A binder for this site on a putative quinol monooxygenase from Cyanophyceae faces a mixed chemical problem. The edge of a strand offers backbone hydrogen bonds, the helices beside it present aliphatic side chains, and acidic and amide groups border that nonpolar surface. Covering it means displacing water from all of these at once. Every structure and binding effect described here is a computed estimate, and none has been tested by experiment.

Target sequence: MTVPTMHVVARIVAQAGCEEALRSALLALVEQTRQEPGCIRYDLFQNPADSTEFVTMEEWQDEAAIATHLAGEAVQSALAKCAPLLAKSPEIISYVKISA

Starting design, a minibinder of 94 residues: GKRYRIYINPIKEKEDKDGETPTKTFGIVLREEDEEYGIITYFNLPQVTLKVKKKEPALEAAKRVIEVLKELVPEKREIFEELLKNGVITPINQ

Predicted structure:
């Protein structure tokens, strides 16, 4: 059995009126993140009933890849730029895949 | 109970004039595991910038970063004290 991949869901909420700016910053982060070693999947979603709410659904080769990504320059730069746009700190939670 | 691990990654470096003691900026992530339910949550912590001698071991520099975090995030001081004492400190990519 190989080491299982890791799954992450991040919930990111914009302040009202900052949705487009946050969307643009997050889309740029997606492009950079997909190039990172160990990134298997990195998809961005927006809630159609609440435009301030965004979710990433992510898959990583291992936890080291997650840690390198989160502590890395791309995320840290995006966070610095996005901080004034956010209603709250991002919620970043790891999940176990229970389906085949 | 909660179990913690901290990841400390140098993300920027500015050389000083002799190249011996660069100024490094660290990106920092705290990993929290809820032992009862197995839930893993990641928290982004404030960046820390320090002068670090090139010969300083990565783990020692990381411990100095955590000492600064005790002042920057005082509400998590007990977590940082435990990390320094018995925790998993992972310096990323020195």

The binder meets the target mainly with three strands. On the third, Ile40 and Tyr42 pair with the backbone of target Ser94 and Ile92, and Asn44 rests against target Leu79. On the second, Val29 touches target Leu70 and Ala71, and Arg31 forms a salt bridge with target Glu63. On the first, Tyr7, Asn9 and Ile11 reach target residues from Ala67 to Gln76. Each step alters the binder, beginning from the best design so far.

The first step changes Ile40 to Glu and Asn44 to Met, and predicted binding stays about the same. Glu40 keeps the backbone pairing with target Ser94 and trades packing there for another hydrogen bond. Met44 reaches beyond target Leu79 to Leu70 and Ile92. The extra contacts bring no net benefit, and neither change is kept.

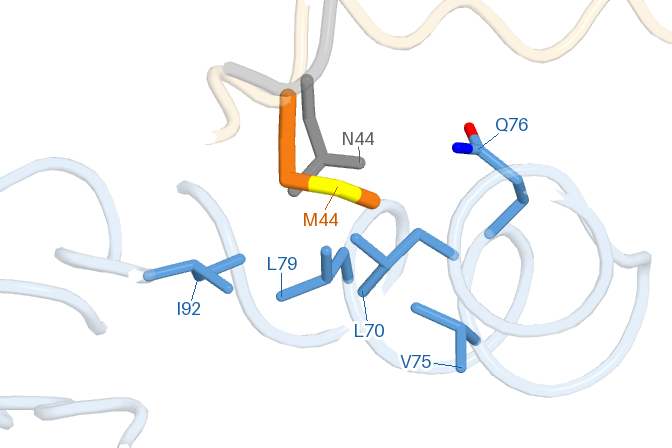
Asn44 to Met, with the old side chain gray, the new one orange, and target Leu70, Val75, Gln76, Leu79 and Ile92 blue. Only one of the repeated predictions is pictured each time, with dashes for its possible hydrogen bonds; the description keeps to bonds found in a majority of the models.

Changing Gln47 to Leu and Leu59 to Ile gives a predicted gain. Loop residue 47 now lies against target Gln76 instead of hydrogen bonding to it, and binder Asn44 acquires a hydrogen bond to the backbone of target Leu70. Residue 59, in the binder's first helix, has no lasting contact with the target in either form. The credit cannot be divided, and both changes are carried forward.

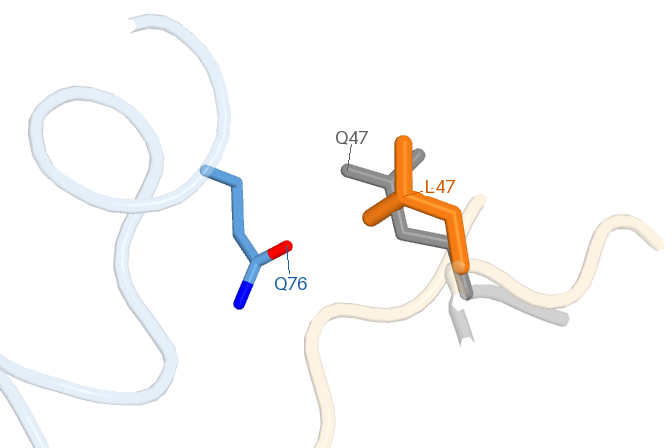
Gln47 to Leu beside target Gln76.

The next step returns Leu47 to Gln and changes binder Ile66 to Val, with a neutral computed effect. Gln47 leans on target Gln76 as leucine does, residue 66 makes no regular contact, and binder Val29 loses touch with target Ala71. This cautions against assigning the preceding gain to leucine alone. The best design so far keeps Leu47 and Ile66.

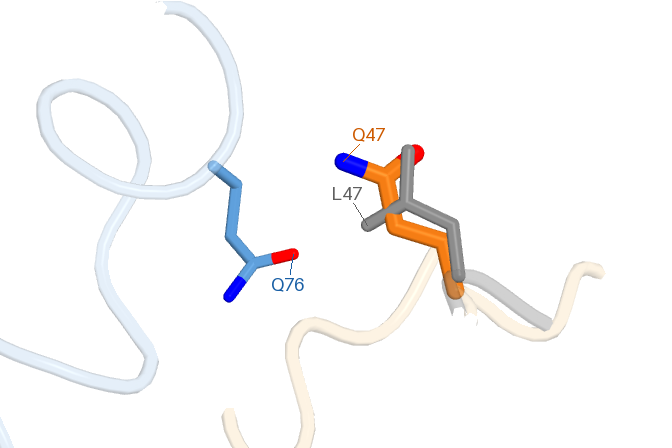
Leu47 to Gln beside target Gln76.

Tyr42 to Leu, made alone, brings a large predicted loss. Besides pairing with the target's strand, the tyrosine lies across target Ile66, Leu70 and Ile92 and hydrogen bonds to Glu63. With leucine, the binder cannot be placed reliably on the target. Nonpolar character alone is apparently insufficient here, and tyrosine stays.

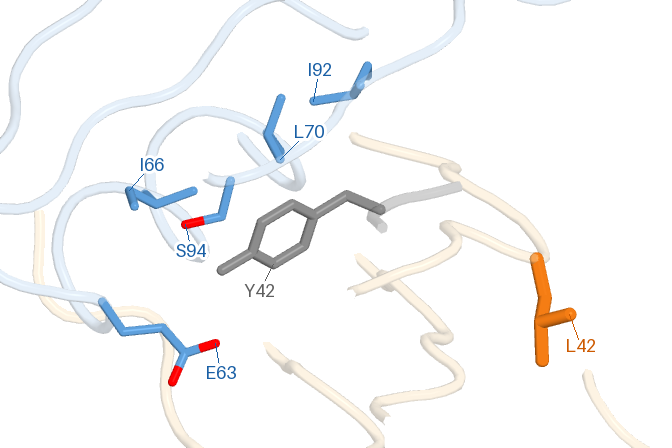
Tyr42 to Leu, superimposed on the earlier design's pose, with target Glu63, Ile66, Leu70, Ile92 and Ser94.

With Asn44 to Leu and Leu47 to Val, the modelled interaction gets stronger. Leu44 gives up asparagine's hydrogen bond to the target backbone but nestles among target Leu70, Val75, Leu79 and Ile92. Val47 maintains the contact with target Gln76, while binder Val29 parts from target Ala71. Matching an aliphatic side chain to an aliphatic patch is a plausible source of the gain, although the changes are not tested separately. Both enter the best design so far.

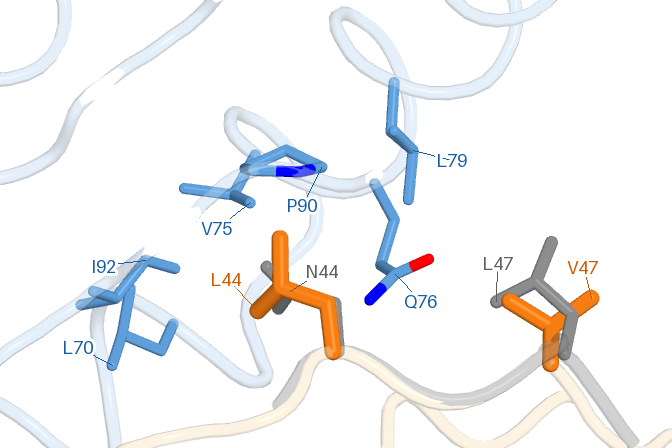
Asn44 to Leu and Leu47 to Val, with target Leu70, Val75, Gln76, Leu79 and Ile92.

Tyr7 to Gln together with Leu44 to Asp is computed to be highly unfavorable. No dependable bound arrangement emerges. One change removes the ring resting on target Ala67, and the other would put a carboxylate in the aliphatic patch, where shedding its water should be costly. Either could contribute, and both are dropped.

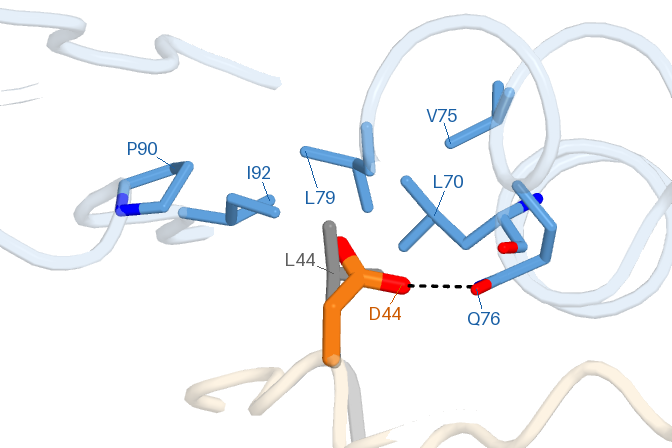
Leu44 to Asp among target Leu70, Val75, Leu79 and Ile92.

Ile11 to Lys with Leu44 to Phe makes the modelled interaction much weaker. Ile11 touches target Gly72, Glu73 and Gln76, of which lysine retains only Gln76. Phe44 keeps leucine's partners and adds target Pro90, but binder Val47 comes away from target Gln76. The ring may be too bulky for its neighbors to stay seated, though the lysine could share the cost. Neither is adopted.

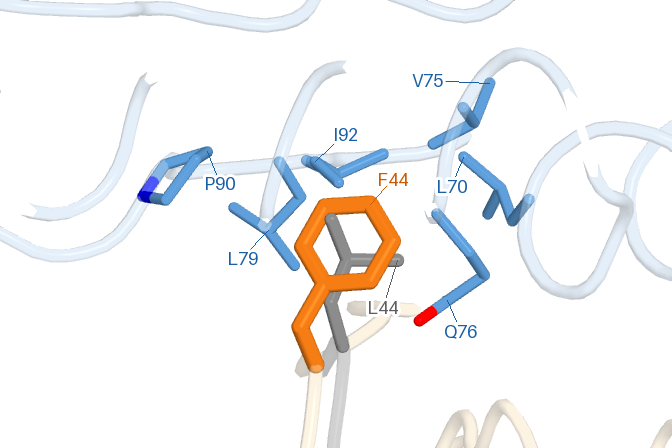
Leu44 to Phe among target Leu70, Val75, Leu79, Pro90 and Ile92.

Changing Arg5 to Lys and Ile28 to Phe produces a predicted loss. Both positions are marginal to the interface: Arg5 grazes target Glu63, which lysine does not hold, and Phe28 adds only a glancing contact with target Leu70 to those with Ala71 and Gln76. New contacts appear elsewhere, including a hydrogen bond from binder Tyr7 to target Glu63. The contacts do not readily explain the loss, and the pair is set aside.

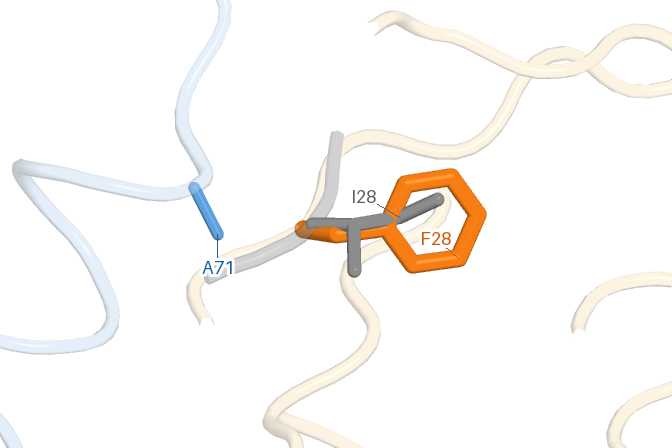
Ile28 to Phe near target Ala71.

Ile11 to Lys, now paired with Tyr42 to Trp, leaves predicted binding essentially level. Trp42 preserves the backbone pairing, spreads over target Glu63, Ile66, Ala67, Leu70 and Ile92, and hydrogen bonds to Ser94. Target Glu63 loses its bond to residue 42 but finds polar partners in binder Arg5 and Tyr7. Lys11 touches target Glu73 and Gln76. Its tolerance here casts more suspicion on Phe44 in the earlier pair, unless tryptophan is masking a penalty. Ile11 and Tyr42 remain.

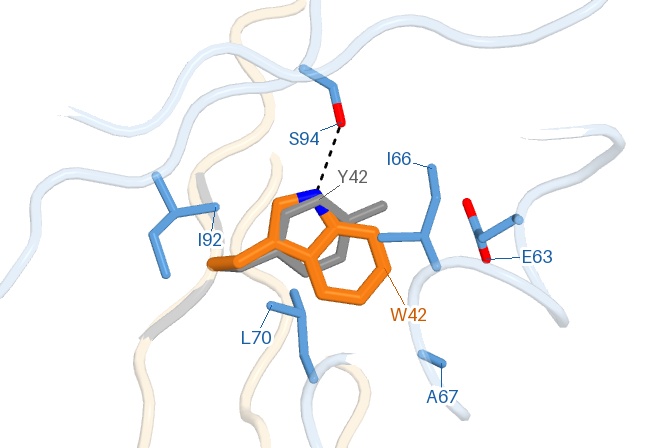
Tyr42 to Trp with target Glu63, Ile66, Ala67, Leu70, Ile92 and Ser94.

The single change Gly27 to Thr is computed to be unfavorable. On the second strand, glycine only skims target Ala71 and Gln76, whereas threonine presses on both and hydrogen bonds to the Ala71 backbone. However, binder Ile11 loses target Gly72, and binder Leu44 loses target Val75. The added side chain may act as a wedge, making its own contacts at its neighbors' expense. Glycine is retained.

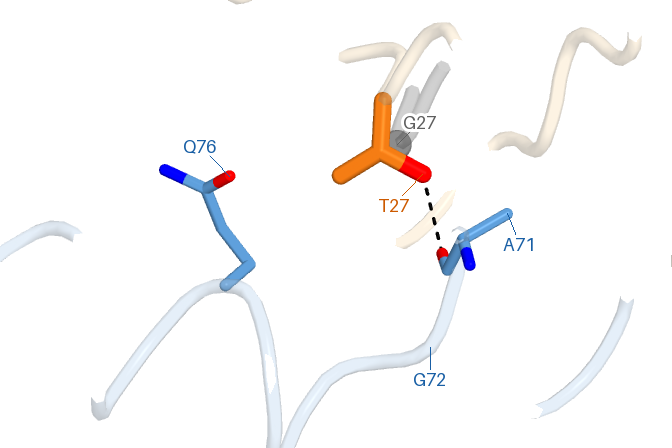
Gly27 to Thr facing target Ala71, Gly72 and Gln76.

Val29 to Asp results in a large predicted loss. Valine sits against target Leu70, but aspartate meets target Ala67 instead, and the binder shifts. Binder Tyr7 and Asn9 lose their hold on target Ala67 and Ala71, while the backbones of binder Leu45 and Val47 bond to target Gln76. The movement probably reflects the cost of burying a charge against a nonpolar surface. The change is discarded.

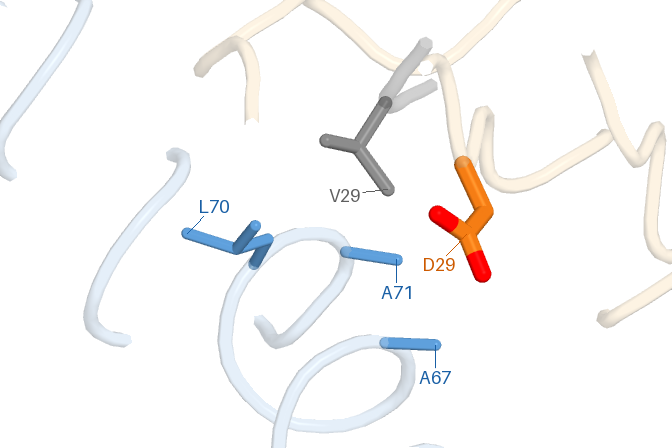
Val29 to Asp facing target Ala67, Leu70 and Ala71.

Tyr42 to Phe makes no appreciable difference to the modelled interaction. Phenylalanine keeps the backbone pairing and the packing against target Ile66, Leu70 and Ile92. It has no hydroxyl to offer target Glu63, which accepts a hydrogen bond from binder Tyr7 instead. Set beside leucine and tryptophan, this suggests that the aromatic ring matters more than the hydroxyl. The best design so far still carries tyrosine.

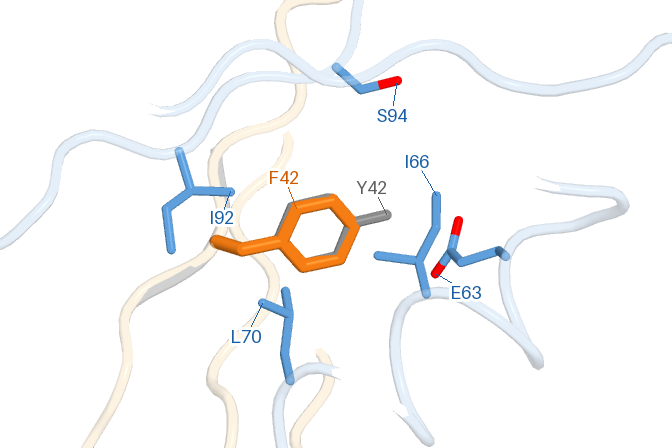
Tyr42 to Phe with target Glu63, Ile66, Leu70, Ile92 and Ser94.

When Arg31 to Gln accompanies Leu44 to Phe, the modelled interaction gets weaker. The salt bridge to target Glu63 becomes a hydrogen bond, and binder Tyr42 loses its own bond to that carboxylate. Phe44 again reaches target Pro90, and binder Val47 again leaves target Gln76. The recurrence is consistent with crowding by the ring, but the lost charge pair may also count. Neither change is kept.

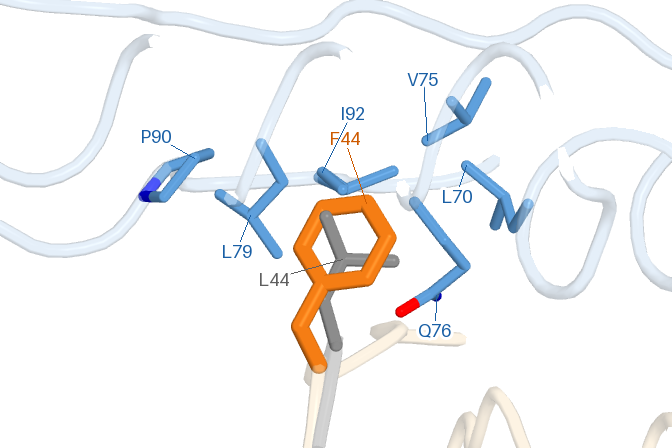
Leu44 to Phe with target Leu70, Val75, Gln76, Leu79, Pro90 and Ile92.

Arg31 to Lys with Tyr42 to Ile is computed to be strongly unfavorable. Lysine preserves the salt bridge to target Glu63. Ile42 retains the backbone pairing and touches target Leu70 and Ile92, but no longer reaches Ile66 or Glu63, and binder Leu44 loses target Val75. The missing ring is the likelier cause, given the result with leucine at 42. Both changes are rejected.

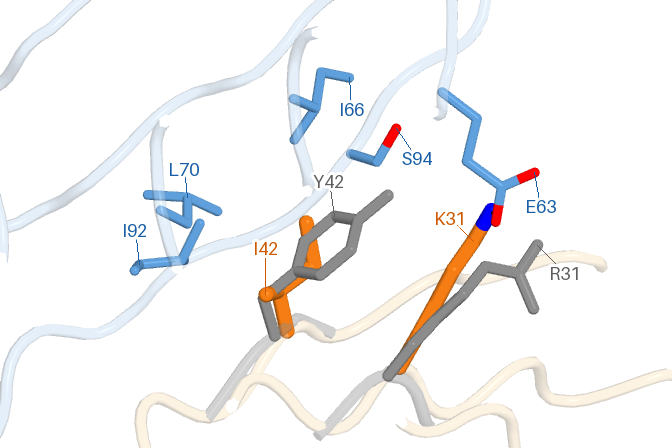
Tyr42 to Ile and Arg31 to Lys, with target Glu63, Ile66, Leu70, Ile92 and Ser94.

Val88 to Asn yields a predicted gain. This binder loop residue makes no persistent contact with the target before or after, and the interface contacts are unchanged, so they offer no explanation. An effect on the binder's own loop is conceivable, since asparagine often suits turns and exposed positions. Asn88 joins the best design so far.

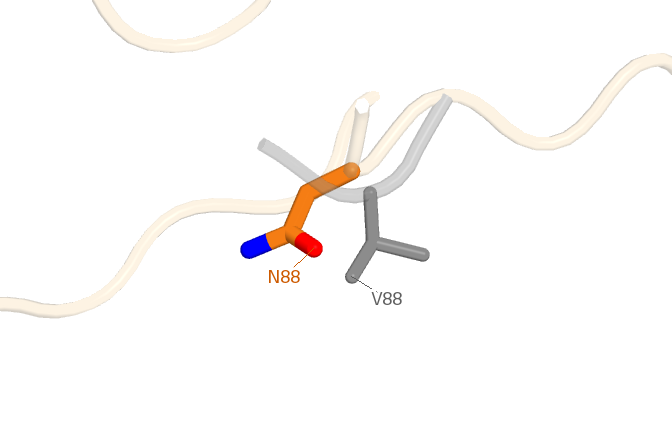
Val88 to Asn, with no target residue near enough to be shown.

Combining Gly27 to Gln with Tyr42 to Arg leads to a large predicted loss. The complex has no reliable geometry from which to read new contacts. Glutamine adds bulk where threonine is already unfavorable, and arginine puts a flexible, charged chain in place of the ring over target Ile66, Leu70 and Ile92. Both are plausible liabilities, and neither goes forward.

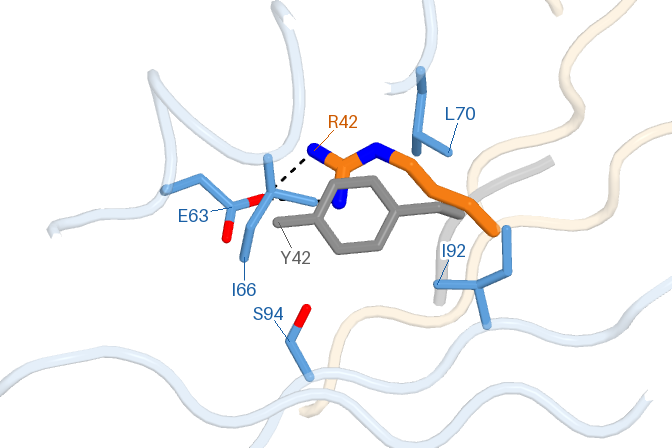
Tyr42 to Arg with target Glu63, Ile66, Leu70, Ile92 and Ser94.

After Lys12 to Arg and Val29 to Arg, the modelled interaction is far weaker. The binder's placement becomes uncertain. Lys12 has no settled target contact and its replacement conserves charge, so suspicion falls on position 29, where arginine would bring both bulk and charge against target Leu70. The pair is not retained.

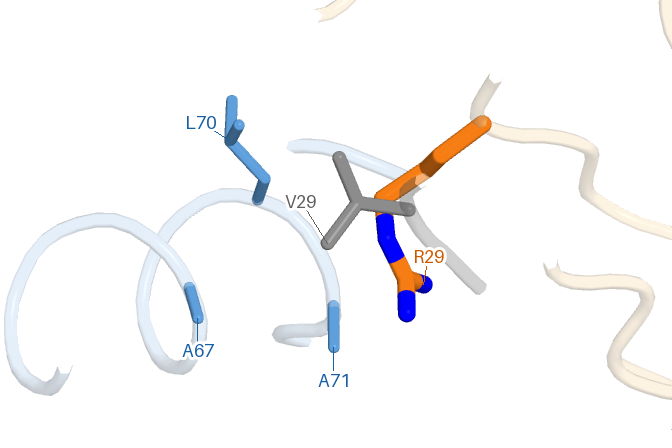
Val29 to Arg facing target Ala67, Leu70 and Ala71.

Val29 to Leu with Arg31 to Phe gives a large predicted loss. Leu29 keeps target Leu70 and adds Ala67. Phe31 touches target Glu63 but cannot pair with its charge, and binder Tyr42 loses its hydrogen bond there, although binder Arg5 forms a substitute salt bridge. A nonpolar ring beside the carboxylate, extra bulk at 29, or both may be responsible. The changes are dropped.

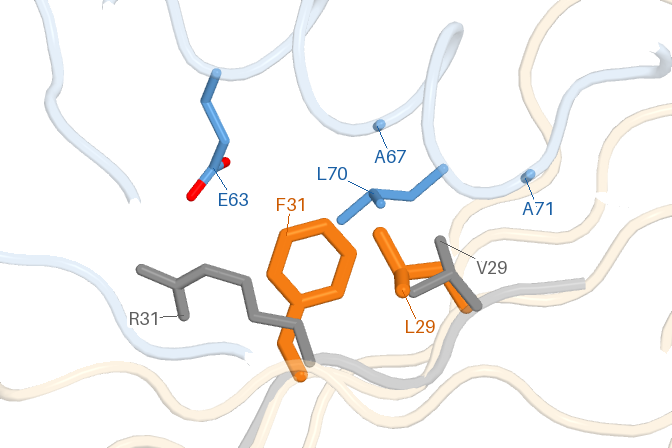
Val29 to Leu and Arg31 to Phe, with target Glu63, Ala67, Leu70 and Ala71.

The best design overall differs from the start by Asn44 to Leu, Gln47 to Val, Leu59 to Ile and Val88 to Asn. Together they amount to a large predicted gain, and the interface is modelled with confidence.

Final design: GKRYRIYINPIKEKEDKDGETPTKTFGIVLREEDEEYGIITYFLLPVVTLKVKKKEPAIEAAKRVIEVLKELVPEKREIFEELLKNGNITPINQ

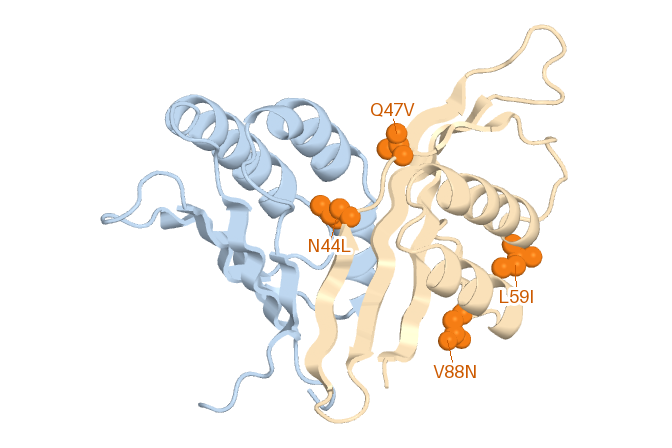
The final complex, with the target pale blue, the binder pale orange, and side chains that differ from the start as orange spheres.

The predictions favor a binder that pairs its backbone at positions 40 and 42 with target Ser94 and Ile92, then covers the adjoining nonpolar surface with side chains of fitting shape. Binder position 42 calls for an aromatic ring over target Ile66, Leu70 and Ile92: tyrosine and phenylalanine serve about equally, and tryptophan appears tolerated. At binder position 44, leucine is the best supported partner for target Leu70, Val75, Leu79 and Ile92, although all the evidence there comes from paired changes. On the neighboring strand, the favored binder residues are a compact, nonpolar Val29, glycine at 27, and a positive charge at 31 facing target Glu63. Binder Tyr7, Asn9, Ile11 and Val47 complete the rim, while Asn88 is favored without direct contact.

The binder features to avoid, as far as the predictions show, are a nonaromatic residue at 42, charge at 29 and added bulk at 27, and probably also aspartate or phenylalanine at 44 and loss of the charge at 31. An extra contact is no assurance of a predicted gain, particularly when it unseats those around it.